How does a nanobody grip a surface where long, positively charged side chains stand among greasy ones? Charges need partners or water, while hydrocarbon favors burial. That is the problem at this helix-and-loop site on an antibiotic biosynthesis monooxygenase from Pseudomonadota.

Target: MSAALKRPRRPRHPETDPEGGTMLGIIATLTIKPGTNAAFEETMGKLAAAVRAGEPGNKLYALHKTDDANVYVMLERYDDQAALDAHRASPHFKDLGRKLGDYLAARPQVQVMQEV

Starting nanobody: QVQLVESGGGLVQAGGSLRLACIASGRASKPFAMAWFRQAPGKEREFVAAIGLFDDETYYGESVKGRFTISRDNAKNTVYLQMNRLKPEDTAVYFCAASDVITDQFTEPSDYDFWGQGTQVTVSS

Every structure and binding verdict here is computed, and none is measured. Numbering runs sequentially along each chain, without an antibody scheme. Swaps are always in the binder, and each mutant is made from and compared with the current lead, initially the starting nanobody.

Q: What does F54Y/E57G do in CDR2?

A: Predicted binding is reduced. F54 lies against target L104 through R107, and E57 forms a salt bridge with that arginine. Glycine cannot keep the bridge, but the mutant has no reliable placement, so the cause stays uncertain.

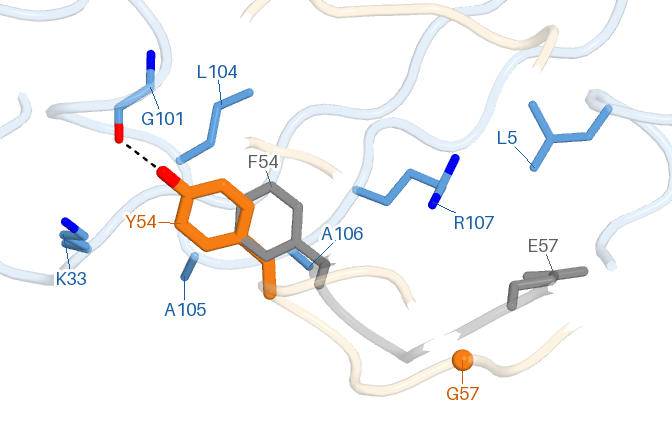
F54Y/E57G near target L104 through R107, with old side chains gray, new ones orange and target residues blue. Each close-up shows one of several predicted models, with close polar atoms joined by dashes; some don't hold up in repeat predictions, and the text doesn't count them.

Q: How about G52F in CDR2 with I102V in CDR3?

A: G52F/I102V comes out ahead in the prediction and becomes the lead. Where glycine made no steady contact, F52 meets target R107, and aromatic rings generally suit arginine's flat end. V102 keeps isoleucine's backbone hydrogen bond to target G97 and its packing against L100, L104 and P108. The ring may help, though the pose also shifts.

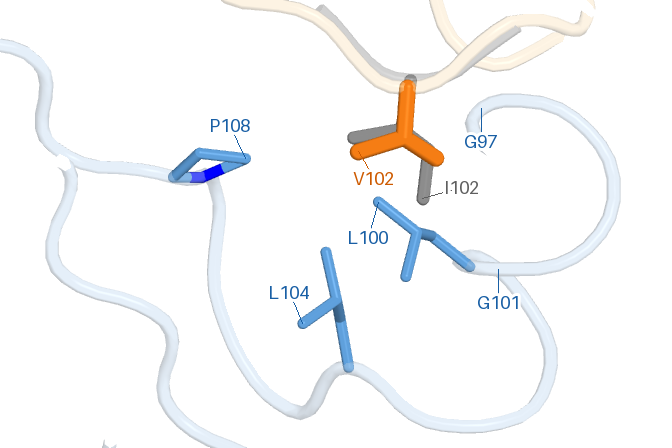
I102V beside target G97, L100, L104 and P108.

Q: And F54Y/V101I/S110N?

A: This mutant is less likely to bind, by the model. In the lead, F54 covers the target loop, V101 rests on target K94, G97 and R98, and S110 grazes K94. All three grow, and no dependable pose emerges to show which matters.

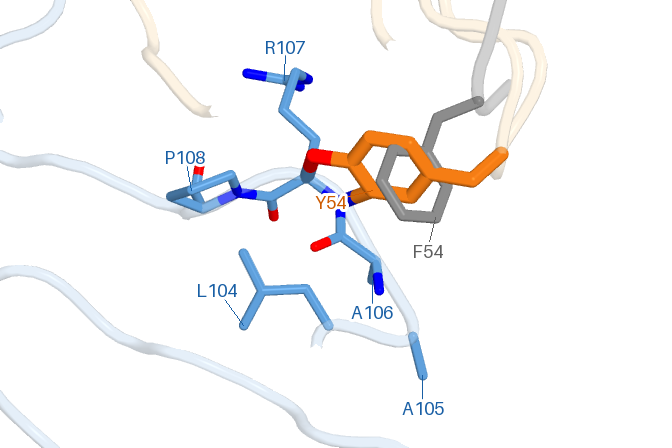
F54Y beside target L104 through P108.

Q: What happens with F54L/E108D/S110E?

A: Predicted binding is essentially unchanged, so the lead stays. Leucine keeps target L104 and A106 but gives up A105 and R107. The CDR3 swaps lose faint contacts with target R10 and K94. Position 54 apparently can do without a ring.

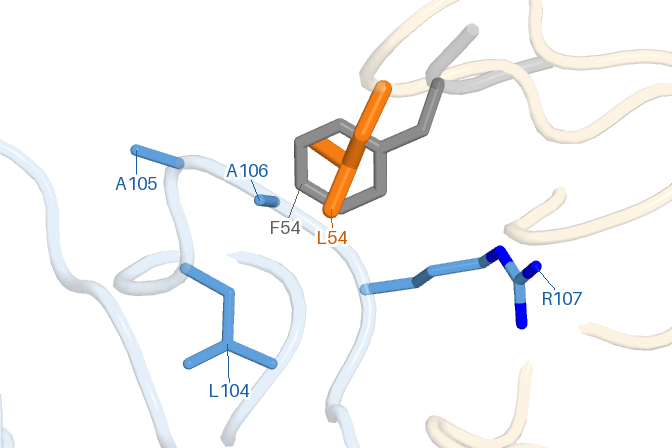
F54L beside target L104 through R107.

Q: Where does A28T/F54L/D100Y land?

A: It is expected to enhance affinity, and all three swaps carry forward. Position 28 in CDR1 still has no steady contact, L54 retains only target A106, and Y100 merely brushes target G97 and R98, where aspartate had a salt bridge to R98. The pose shifts, and these thinner contacts do not explain the gain.

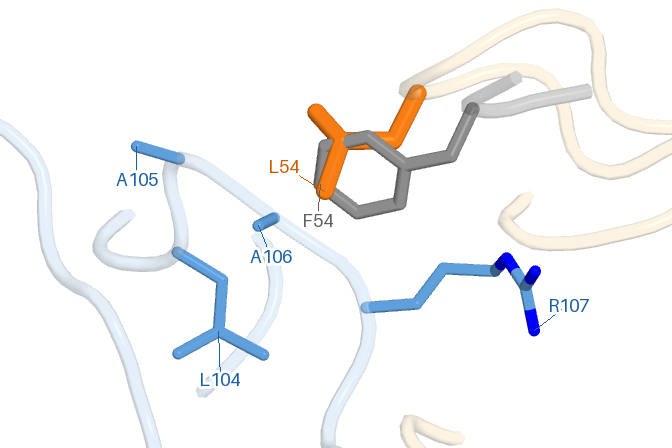
F54L with target L104, A105, A106 and R107.

Q: What comes of Y59D/Y100W?

A: The pair falls behind in the prediction. Y59 in CDR2 lies against target R107 and hydrogen-bonds to it, whereas the shorter aspartate makes no steady contact despite its opposite charge. W100 remains as peripheral as tyrosine. Lost reach may contribute, alongside a shifted pose.

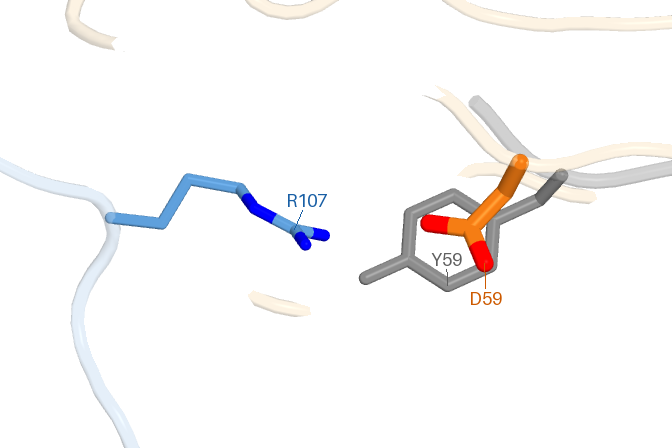
Y59D near target R107.

Q: How does F52Y/D55E/T103M fare?

A: Predicted binding is sharply reduced. In the lead, F52 and D55 both press on target R107, D55 with a salt bridge, and T103 touches target F93. The mutant finds no trustworthy pose. Even two conservative swaps may disturb the fit, though methionine could equally be responsible.

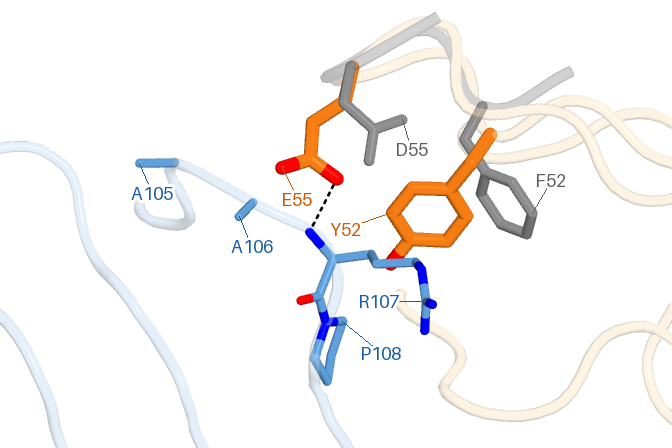
D55E and F52Y near target A105 through P108.

Q: What about Y59R/S99T/Q105V?

A: Predicted binding is improved, making this the lead. R59 trades tyrosine's hydrogen bond for a like charge near target R107, which should repel. Position 99 remains without steady contact, and V105 leans on target R88 as glutamine did. Valine may suit arginine's hydrocarbon stem, but the contacts offer no clear explanation.

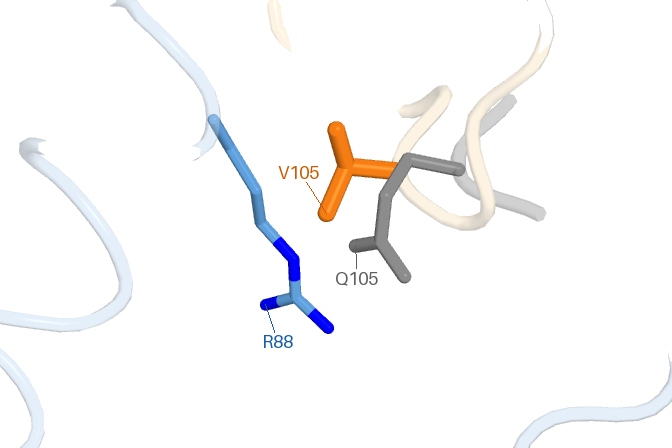
Q105V beside target R88.

Q: What follows from V105T/S110N?

A: The mutant is inferior by the computed score. T105 still meets target R88, and N110 keeps serine's backbone hydrogen bond to target K94. Threonine puts a hydroxyl in place of a methyl, perhaps a poorer match for that stem, but the unchanged contacts cannot settle it.

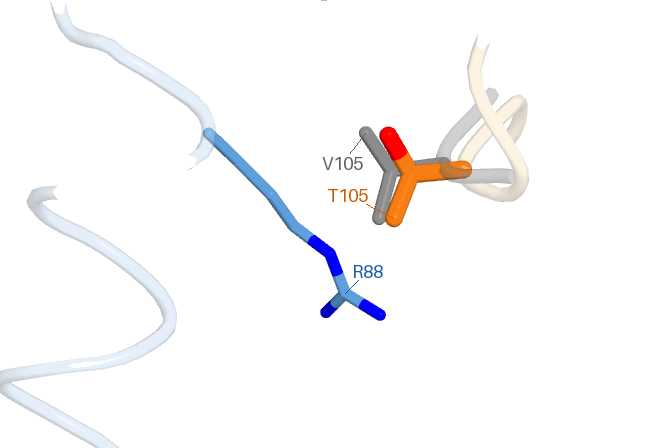
V105T beside target R88.

Q: What does CDR3 make of Y100G/V101P/T103V?

A: It is far less likely to bind, by the model, and has no convincing pose. Y100 is peripheral in the lead, but V101 sits against target F93, K94, G97 and R98, and T103 also meets F93. Flexible glycine beside rigid proline could reshape the loop, while valine removes a hydroxyl.

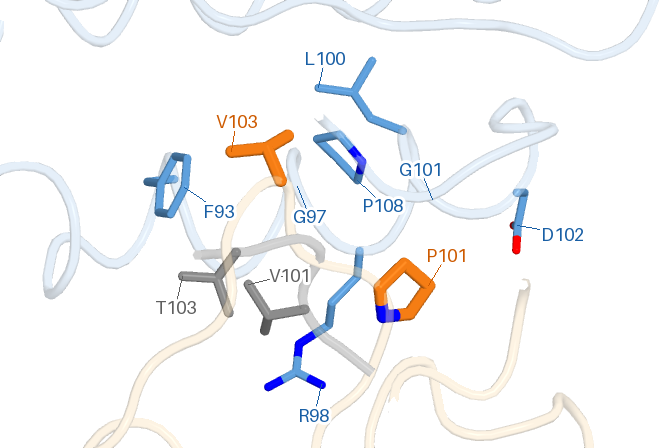
V101P and T103V near target F93, G97, R98 and L100.

Q: And F106V/E108Q, further along CDR3?

A: This pair comes out ahead in the prediction and is kept. Neither position steadily touches the target before or after, and binder F32 loses its contact with target R107. The contacts leave the gain unexplained; an effect on loop shape is one possibility.

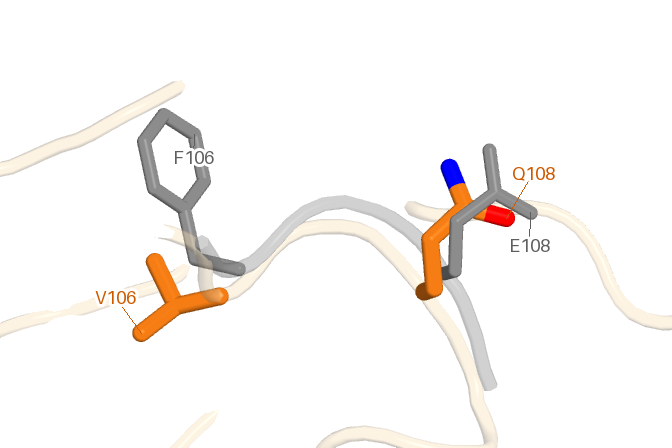
E108Q and F106V, with no target residue close enough to draw.

Q: How does Y100V/V101I/D104P compare?

A: It is expected to reduce affinity. Position 100 stays marginal, I101 loses valine's contact with target F93, and proline gives up the salt bridge to target R88 while only skimming target V110. Binder F32 regains target R107, but binder S110 loses its hydrogen bond to target K94. The hold on the helical region seems looser.

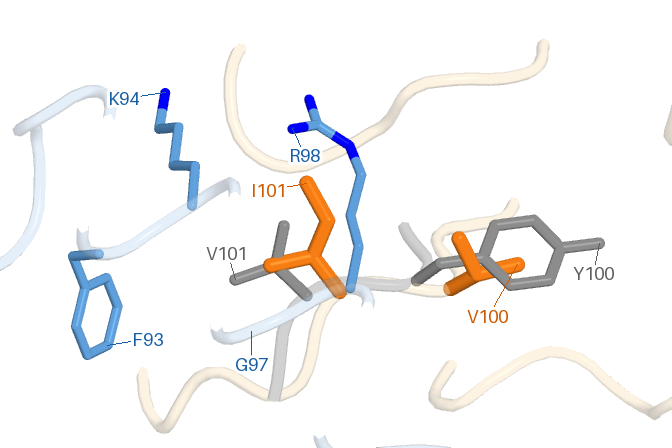
V101I and Y100V beside target F93, K94, G97 and R98.

Q: What results from L54Y/T103V/D113N?

A: The mutant lands far behind in the prediction. Y54 spreads over target L104 through R107 and hydrogen-bonds to target G101's backbone, while binder F32 and E57 engage R107. But V103 leaves target F93, N113 loses the salt bridge to target R98, and binder R27 nears that like charge. Binder V101 and V102 also let go of target G97, and V102 of target L100. Gains on the loop apparently cannot replace the helix contacts.

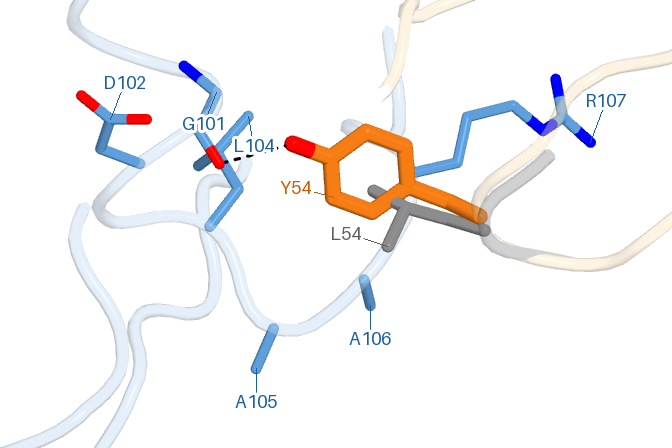
L54Y beside target G101 and L104 through R107.

Q: What do we get from D55Y/R59S?

A: Predicted binding drops steeply. Y55 lies along target A105 through R107 but cannot make aspartate's salt bridge, and serine removes the like charge at 59. Binder E57 picks up a bridge to R107, while F32 and L54 lose target P108 and A106. Where the acid sits may matter as much as having one.

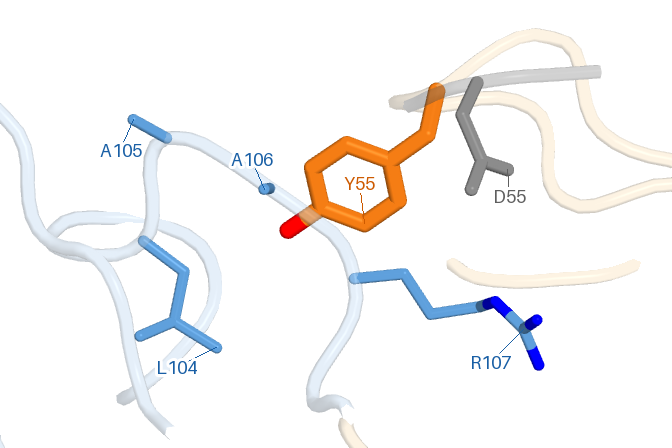
D55Y beside target L104 through R107.

Q: What about F52N/Y100N/D113T?

A: It is far inferior by the computed score, with no credible pose. The swaps remove the ring on target R107, the light touch at position 100 and the acid paired with target R98. Weakening both arginine contacts at once is a plausible cause.

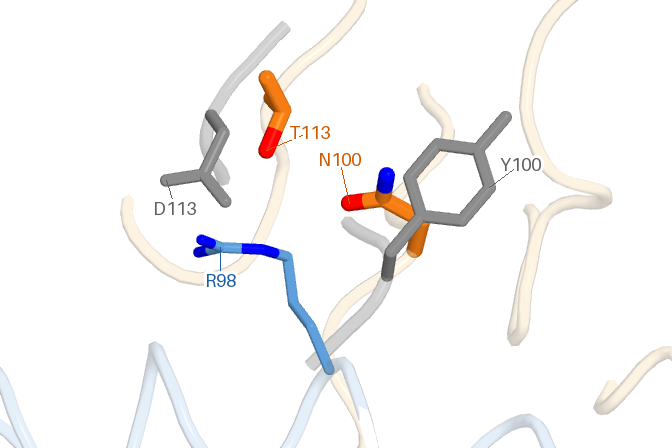
Y100N and D113T near target R98.

Q: How does F32W/F52I/D104L turn out?

A: A large loss of affinity is expected. W32 in CDR1 extends from target P108 to L104 and R107, I52 still touches R107, and binder E57 gains a bridge to it. Leucine at 104 meets target P108 and V110 but forfeits the bridge to target R88. Binder V101 and T103 lose target G97 and F93, suggesting again that the helix contacts are hard to replace.

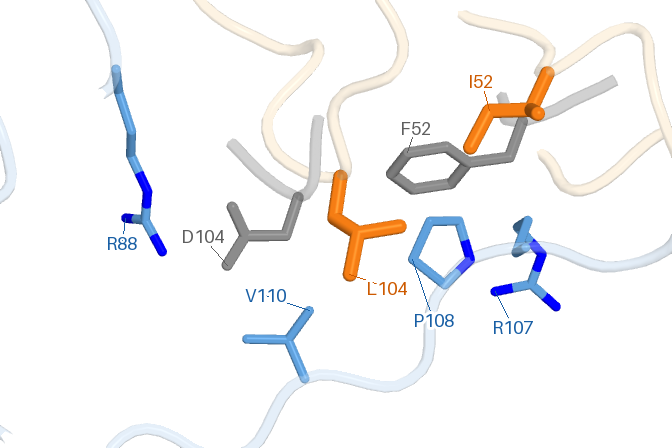
D104L and F52I near target R88, R107, P108 and V110.

Q: What is the effect of D55R/T103I/D113H?

A: Binding becomes much less likely, by the model, and no firm pose appears. The acids facing target R107 and R98 both go, one replaced by a positive charge, and the threonine on target F93 becomes bulkier. Lost charge pairing probably contributes.

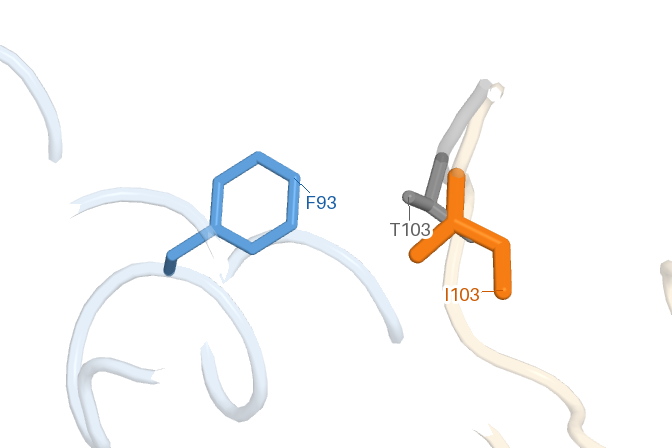
T103I near target F93, with the mutant laid onto the earlier design's pose.

Q: And T103P/D113G?

A: Predicted binding is greatly reduced, and the placement is unreliable. Proline constrains the backbone where threonine meets target F93, and glycine removes the salt bridge to target R98. Either could account for the loss.

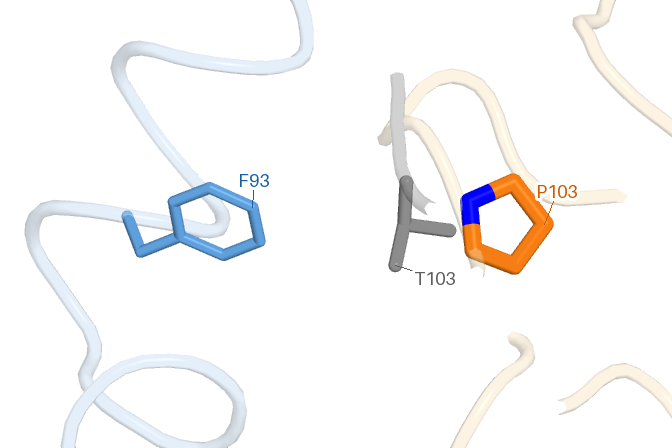
T103P near target F93.

The best design overall is the lead that emerges from F106V/E108Q, carrying A28T/G52F/F54L/Y59R/S99T/D100Y/I102V/Q105V/F106V/E108Q. It is far ahead of the start in predicted binding, with a confidently modelled interface.

Final nanobody: QVQLVESGGGLVQAGGSLRLACIASGRTSKPFAMAWFRQAPGKEREFVAAIFLLDDETRYGESVKGRFTISRDNAKNTVYLQMNRLKPEDTAVYFCAATYVVTDVVTQPSDYDFWGQGTQVTVSS

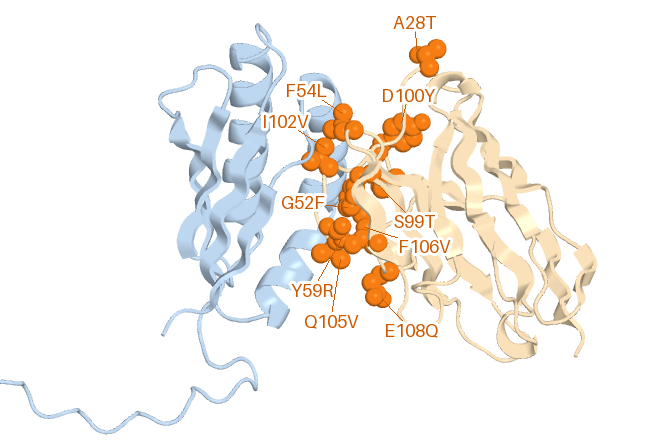
The final complex, with the target pale blue, the binder pale orange and side chains that differ from the start as orange spheres.

So what does this target want? The predictions favor compact CDR3 side chains along its helix: V101 against target F93 through R98, T103 on F93, and V102 against target L100, L104 and P108, with its backbone bonded to G97. They favor aspartates at binder positions 55, 104 and 113, paired with target R107, R88 and R98. Around these, F52 rests on target R107, F32 on P108, L54 on A106 and V105 on R88, while the backbone bond from binder S110 reaches target K94.

The predictions argue against replacing those aspartates, F52, V101 or T103, against tyrosine at 54, and against gaining loop contacts at the helix's expense. Because every mutant combines swaps, these preferences are inferences from recurring patterns, and no single swap is isolated.